A nanobody against a Phenylobacterium DUF6894 protein

An arginine, long and positively charged, sits on a loop of the target, a DUF6894 domain-containing protein from Phenylobacterium. Nearby, hydrophobic residues from strands and a helix form a patch bordered by charges. The binder is a nanobody, numbered sequentially along its chain. All structures and effects on binding here come from computation, not experiment.

Target sequence: MARYFFHFGDTPRGVDVRGQELPDHNTARIEAVRLLGEVLRDKAGEFWDEQSMKLIITDEAGLMLFVLDVSAIEAPAVTRLRKGPRLID

Starting nanobody: QVQLVESGGGLVQAGGTLKLSCAASGSSLRLYNMAWYRQAPGKQRELVASITLFGNTDYADSVKGRFTISKDNAENTLYLRMNSLKPEDTAVYYCKATEEWFSPPKDYWGQGTQVTVSS

Computed backbone of the complex, before any changes:
Amino acid sequence: MARYFFHFGDTPRGVDVRGQELPDHNTARIEAVRLLGEVLRDKAGEFWDEQSMKLIITDEAGLMLFVLDVSAIEAPAVTRLRKGPRLID
Amino acid sequence: QVQLVESGGGLVQAGGTLKLSCAASGSSLRLYNMAWYRQAPGKQRELVASITLFGNTDYADSVKGRFTISKDNAENTLYLRMNSLKPEDTAVYYCKATEEWFSPPKDYWGQGTQVTVSS
Repeated sequence: MARYFFHFGDTPRGVDVRGQELPDHNTARIEAVRLLGEVLRDKAGEFWDEQSMKLIITDEAGLMLFVLDVSAIEAPAVTRLRKGPRLID
Repeated sequence: QVQLVESGGGLVQAGGTLKLSCAASGSSLRLYNMAWYRQAPGKQRELVASITLFGNTDYADSVKGRFTISKDNAENTLYLRMNSLKPEDTAVYYCKATEEWFSPPKDYWGQGTQVTVSS
């Protein structure tokens, strides 16, 4: 059993200060995948506003154990269709 | 997209107890950070208590030990149990839900419920 802390994004927002007691690292990273999947399902439309999200798992000492990073890239051809013809920034 | 409706306010004598409810619809509260705010006449709205989606709670010093925030994800409802009420607790109490997953954070507010504590 160890205590694992779940943190959202690249900045200290949504910081988990209490943590969760879990049997091992493998259980912790599976729980992280399940949580991230829940967010993606519930926030699928809003995901495209940022095209990325990050979930970080640490131990009690603050050591980073796992980083889950989801990103999406819109191809230039698709961007041109949505916004009309223009130079790529 | 979440809609919040507060209830449970009213008139109570000093030393009394009230339990406020904030019912959510349109979205599950499972992934929201939740909070209670209050606003007394002529004052700015202030944070009373908060609970993260992980269950971490925090309280204003003025209510610590007297108030308890809780979230029931199955009933999609946020609660505030207020014990040992004082006249200074008289205010409109507001429920807030915050999405932290994307930038900038999005806040959703209820319309409030009046709490009046008589001496």

In the starting model, the binder's L31 (CDR1), L53 and F54 (CDR2), and W101 (CDR3) cover a surface that includes the target's F6, F8, L35 and V39. The binder's R30 pairs with target E38, its E99 pairs with target K43, and its N56 rests against the loop arginine, R18. Each trial edits the binder and is compared with the parent, the best design so far.

What happens to binding when the nanobody carries S50D+E99D? It is predicted to improve. In CDR2, S50 has no lasting contact, whereas D50 forms a salt bridge with target R18. In CDR3, the shorter D99 keeps the bridge to target K43 and no longer sits close to the like charge of target E46. The binder's S103 also gains a hydrogen bond to target R13. Either edit could be responsible, and both pass into the parent.

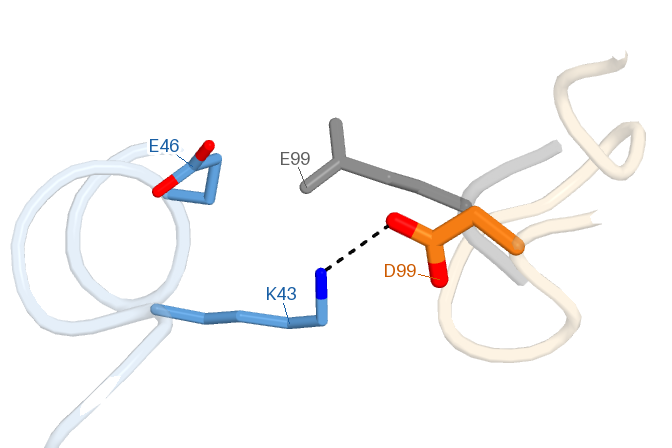
E99D beside target K43 and E46, with the old side chain gray, the new one orange and target residues blue. Dashes in these pictures mark polar contacts in a single prediction; some don't hold up in repeat predictions, and the text doesn't count them.

Could you say whether the binder attaches better after N56Y? No, it is predicted to attach less well. The parent's N56 lies against target R18 and hydrogen-bonds to the backbone of G19. With tyrosine there, the model cannot place the binder reliably, perhaps because a large ring does not fit so near the target's backbone.

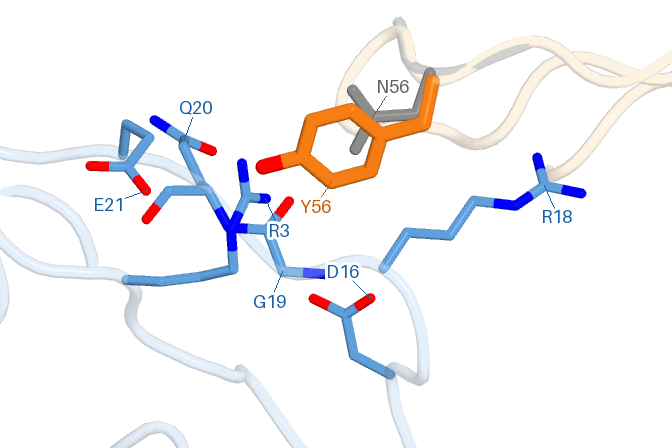
N56Y laid onto the parent's pose, near target D16, R18, G19 and Q20.

Can N56S+W101F out-bind the parent? No, the prediction is roughly a tie. S56 only brushes target R18 and G19, and the binder's D58 loses a salt bridge to R18. F101 keeps the tryptophan's contacts with target F8, V39 and K43 but misses L35 and M53. A small polar residue and a smaller aromatic ring seem tolerable together, though neither is kept.

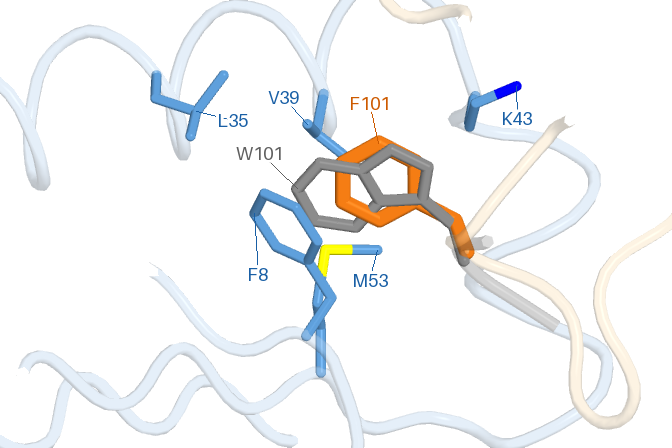
W101F among target F8, L35, V39, K43 and M53.

How does binding change with T52L+D99Y? Predicted binding deteriorates sharply, and the binder's position becomes uncertain. T52, in CDR2, only grazes target R18 in the parent, while D99 pairs with target K43. Tyrosine lacks the charge for that pairing, and leucine may crowd the target's loop, but the two effects cannot be separated.

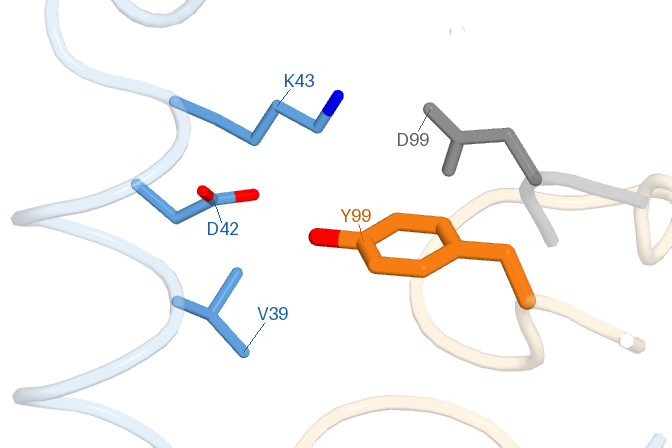
D99Y near target V39, D42 and K43.

Does the binder attach better after F54I+D99S? No, it is expected to attach far less well, with no dependable arrangement on the target. The parent's F54 lies among target F6, D16, Q20 and L35, and branched isoleucine cannot reproduce its broad, flat face. Serine at 99 also removes the charge facing target K43. Either loss could account for the drop.

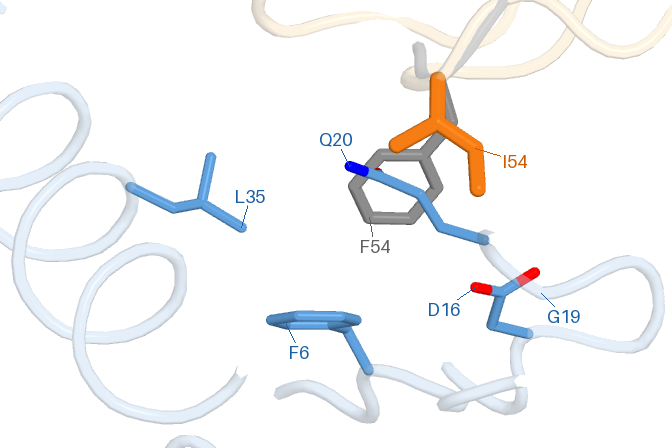
F54I laid onto the parent's pose, among target F6, D16, G19, Q20 and L35.

Can E100S+F102M, both in CDR3, out-bind the parent? Yes, in the prediction it can. E100 only skims target R13 and G14, whereas the small S100 settles against V15. M102 gives up the phenylalanine's contact with target E46 and finds no regular partner.

Elsewhere, the binder's N33 gains a hydrogen bond to the backbone of target V15, and its T52 leans on and hydrogen-bonds to D16. Binder N56 and D58 lose interactions with target R18, as W101 does with K43. A closer fit around V15 and D16 may outweigh those losses, though neither edit can be credited alone. Both join the parent.

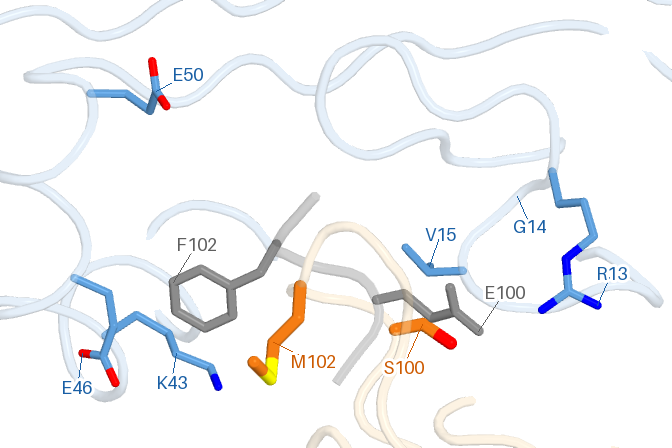
E100S+F102M with target R13, G14, V15, K43, E46 and E50.

What happens to binding when the nanobody carries L53F? It is predicted to fall steeply. The parent's L53 rests on target V15, whereas phenylalanine turns to F8 and L35. The binder's N33 and T52 also lose their hold on target V15 and D16. The ring finds hydrophobic partners, but apparently at the cost of a fit to the loop that suits leucine's shape.

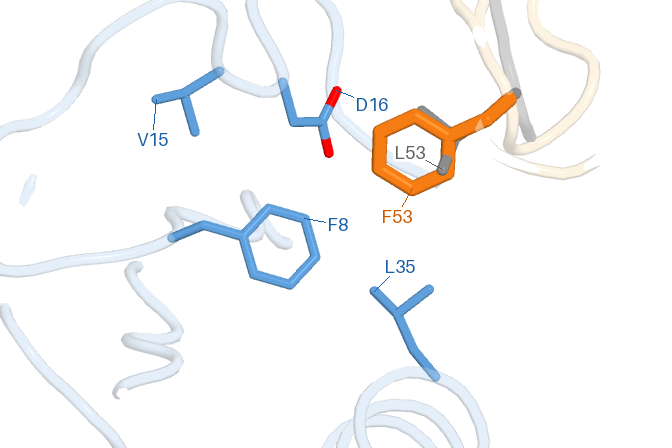
L53F among target F8, V15, D16 and L35.

Would you expect better attachment after D50E+D58A? No, modelled attachment is much poorer. The parent's D50 forms a salt bridge with target R18, which its CDR2 neighbour D58 only brushes. Neither E50 nor A58 holds on to the target. Glutamate keeps the charge but is longer, so the bridge may depend on exact reach, although the alanine could contribute too.

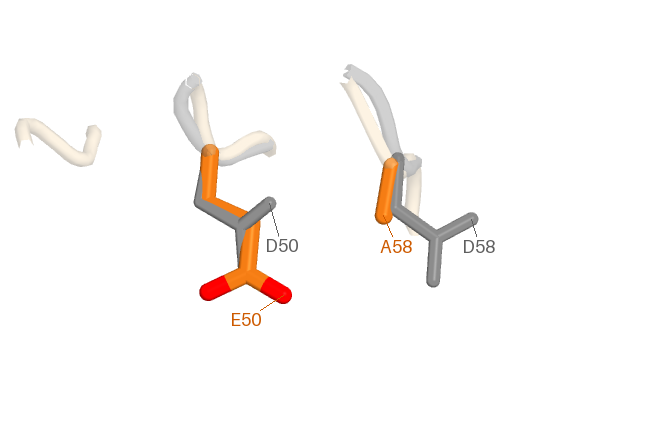
D50E+D58A with the parent laid onto the new pose and no target residue near enough to draw.

Can L53R out-bind the parent? No, it is predicted to fall far short, and the model finds no convincing placement. A long, charged side chain replaces the leucine lying on target V15. Together with the phenylalanine result, this suggests that the position favors a compact hydrophobic residue.

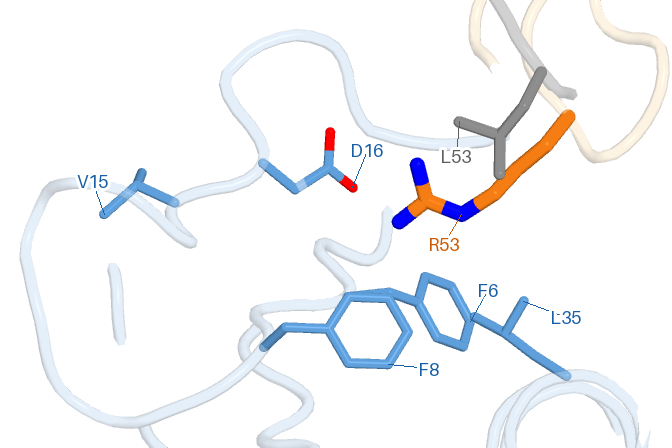
L53R near target F6, F8, V15, D16 and L35.

What becomes of binding with N33I+T52E? Computed binding worsens greatly, and the arrangement of the complex is unresolved. Isoleucine's side chain cannot make the hydrogen bond that N33, in CDR1, offers the backbone of target V15. Glutamate replaces a threonine bonded to target D16 and would probably repel that aspartate. Both edits disturb the same stretch of loop, and their shares are unknown.

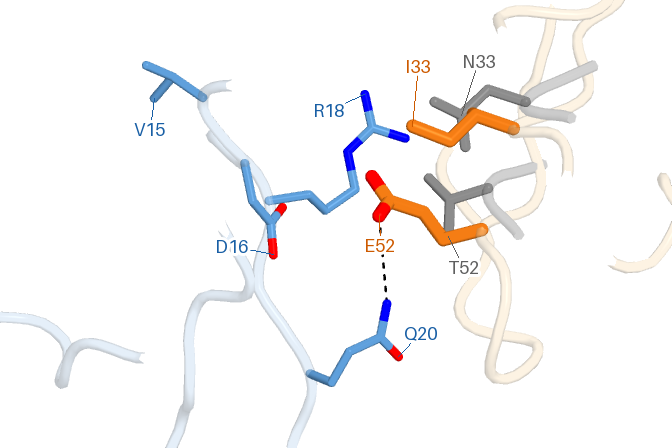
N33I+T52E beside target V15, D16, R18 and Q20.

Could you say whether the binder attaches better after D50Q+D99Q? No, predicted attachment is far weaker, with no trustworthy binding position. The parent's two aspartates pair with target R18 and K43. Glutamine can form hydrogen bonds but is neutral and longer, so polarity alone seems insufficient at one or both positions.

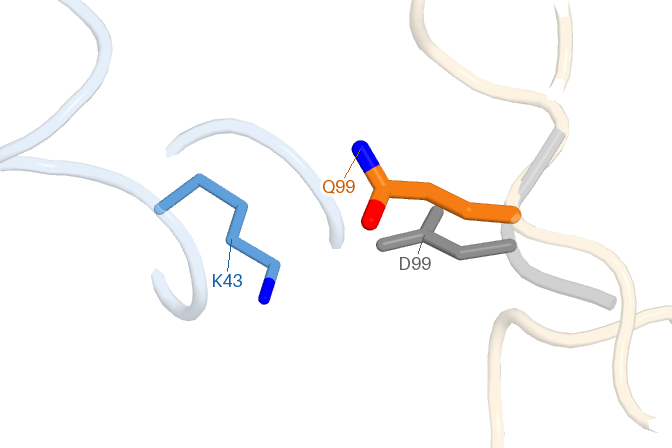
D99Q beside target K43.

Can D58G out-bind the parent? Yes, and by a wide predicted margin. Residue 58 only grazes target R18 before and after, so its own contacts do not explain the gain. Around it, the binder's T52 and N56 come to rest on R18 and its P105 on target R13, while T52 loses its hydrogen bond to D16. Glycine's small size or flexibility may let CDR2 settle more closely. The edit is carried forward.

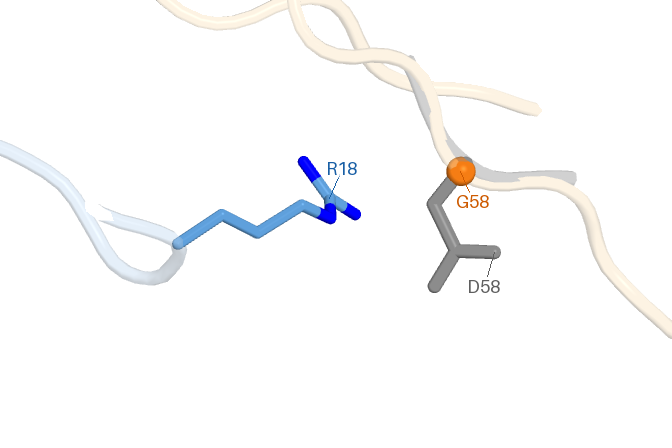
D58G near target R18.

What happens to binding when the nanobody carries D50S+W101F? It is predicted to deteriorate badly. S50 loses the salt bridge to target R18. F101 retains target F8, V15, L35 and V39, trading L55 for K43. The binder's T52 and N56 gain hydrogen bonds to target D16, but T52 leaves R18, S100 loses a bond to the V15 backbone, and P105 leaves R13. Since W101F was part of an earlier tie, D50S is the likelier cause, though that tie involved another parent and a second edit.

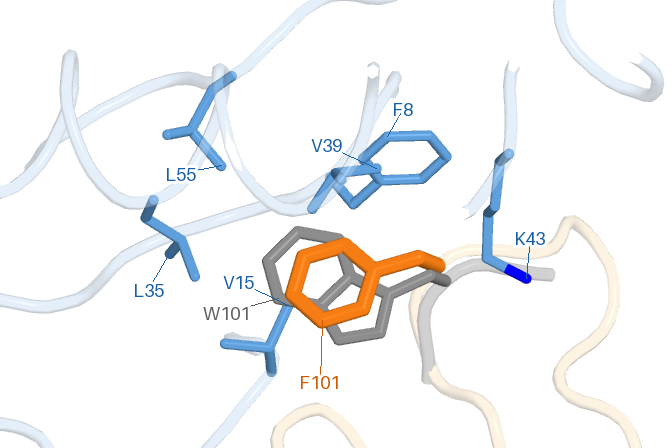
W101F among target F8, V15, L35, V39, K43 and L55.

Does the binder attach better after R30D+N33V, both in CDR1? No, it is expected to attach much less well, and no clear complex emerges. Aspartate replaces the arginine paired with target E38, turning an attraction into a likely repulsion. Valine removes the side-chain hydrogen bond from N33 to the backbone of target V15. Either could be costly.

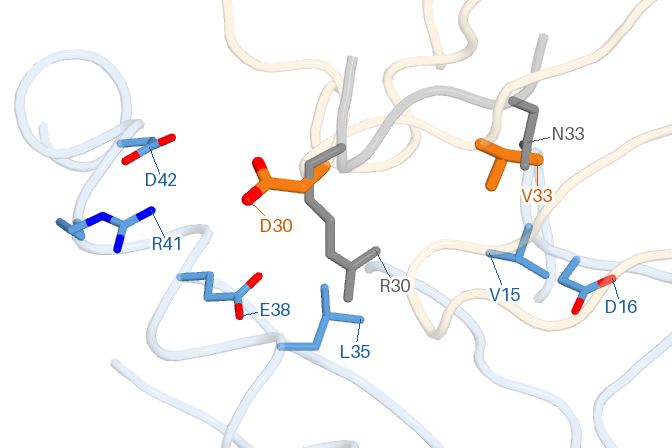
R30D+N33V with target V15, D16, L35, E38, R41 and D42.

Can L53Y+W101Q out-bind the parent? No, the prediction puts it far behind and leaves its placement in doubt. Tyrosine brings another large ring to where L53 meets target V15 and D16. Polar glutamine is probably a poor substitute for the tryptophan covering target F8, V15, L35, V39 and L55, although the tyrosine alone might explain the result.

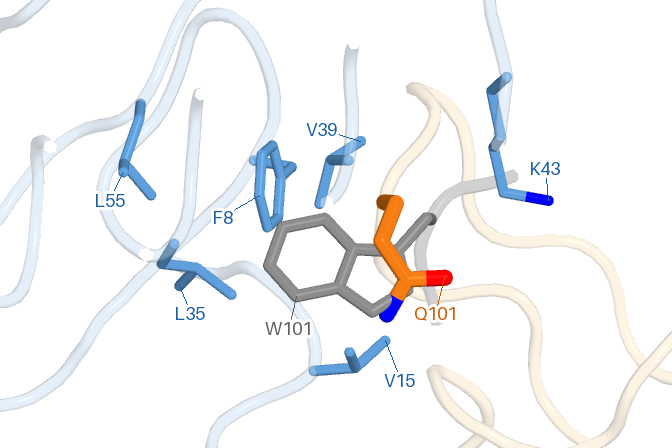
W101Q among target F8, V15, L35, V39, K43 and L55.

How does binding change with L31D+L53V? Predicted binding drops heavily, without a reliable fit to the target. The parent's L31 lies along the target's helix against E38, V39 and D42, so aspartate puts a negative charge beside two others. Valine stays hydrophobic but may be too short to replace L53 against target V15 and D16. Neither effect is isolated.

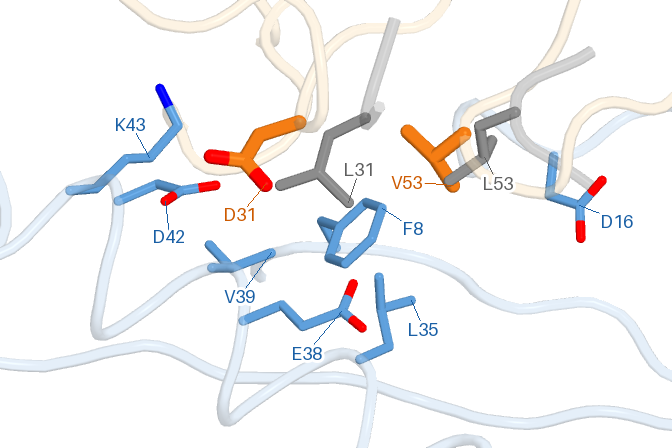
L31D+L53V with target F8, D16, L35, E38, V39, D42 and K43.

The best design overall carries S50D+D58G+E99D+E100S+F102M. It is predicted to bind far better than the starting nanobody, and its interface is modelled with confidence.

Final nanobody: QVQLVESGGGLVQAGGTLKLSCAASGSSLRLYNMAWYRQAPGKQRELVADITLFGNTGYADSVKGRFTISKDNAENTLYLRMNSLKPEDTAVYYCKATDSWMSPPKDYWGQGTQVTVSS

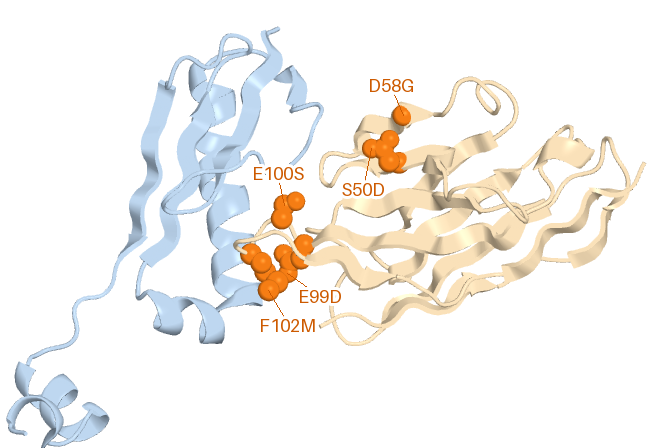
The whole final complex, with the target pale blue, the binder pale orange and side chains that differ from the start shown as orange spheres.

The predictions favor a binder that covers the target's hydrophobic patch with aromatic rings: F54 over F6 and L35, and W101 over F8, V15, L35, V39 and L55. Leucines at binder positions 31 and 53 meet the helix and the loop. Around them, opposite charges pair up, with binder R30 facing target E38, D50 facing R18 and D99 facing K43.

Along the target's loop, the predictions favor small side chains: binder N33 and S100 bonding to the V15 backbone, T52 and N56 against R18, and glycine at 58. The clearest things to avoid are a large ring or arginine at 53 and tyrosine at 56. Paired edits also warn, less directly, against losing either aspartate, removing the hydrogen bond at 33 or the rings at 54 and 101, and placing acidic residues beside the target's D16, E38 or D42.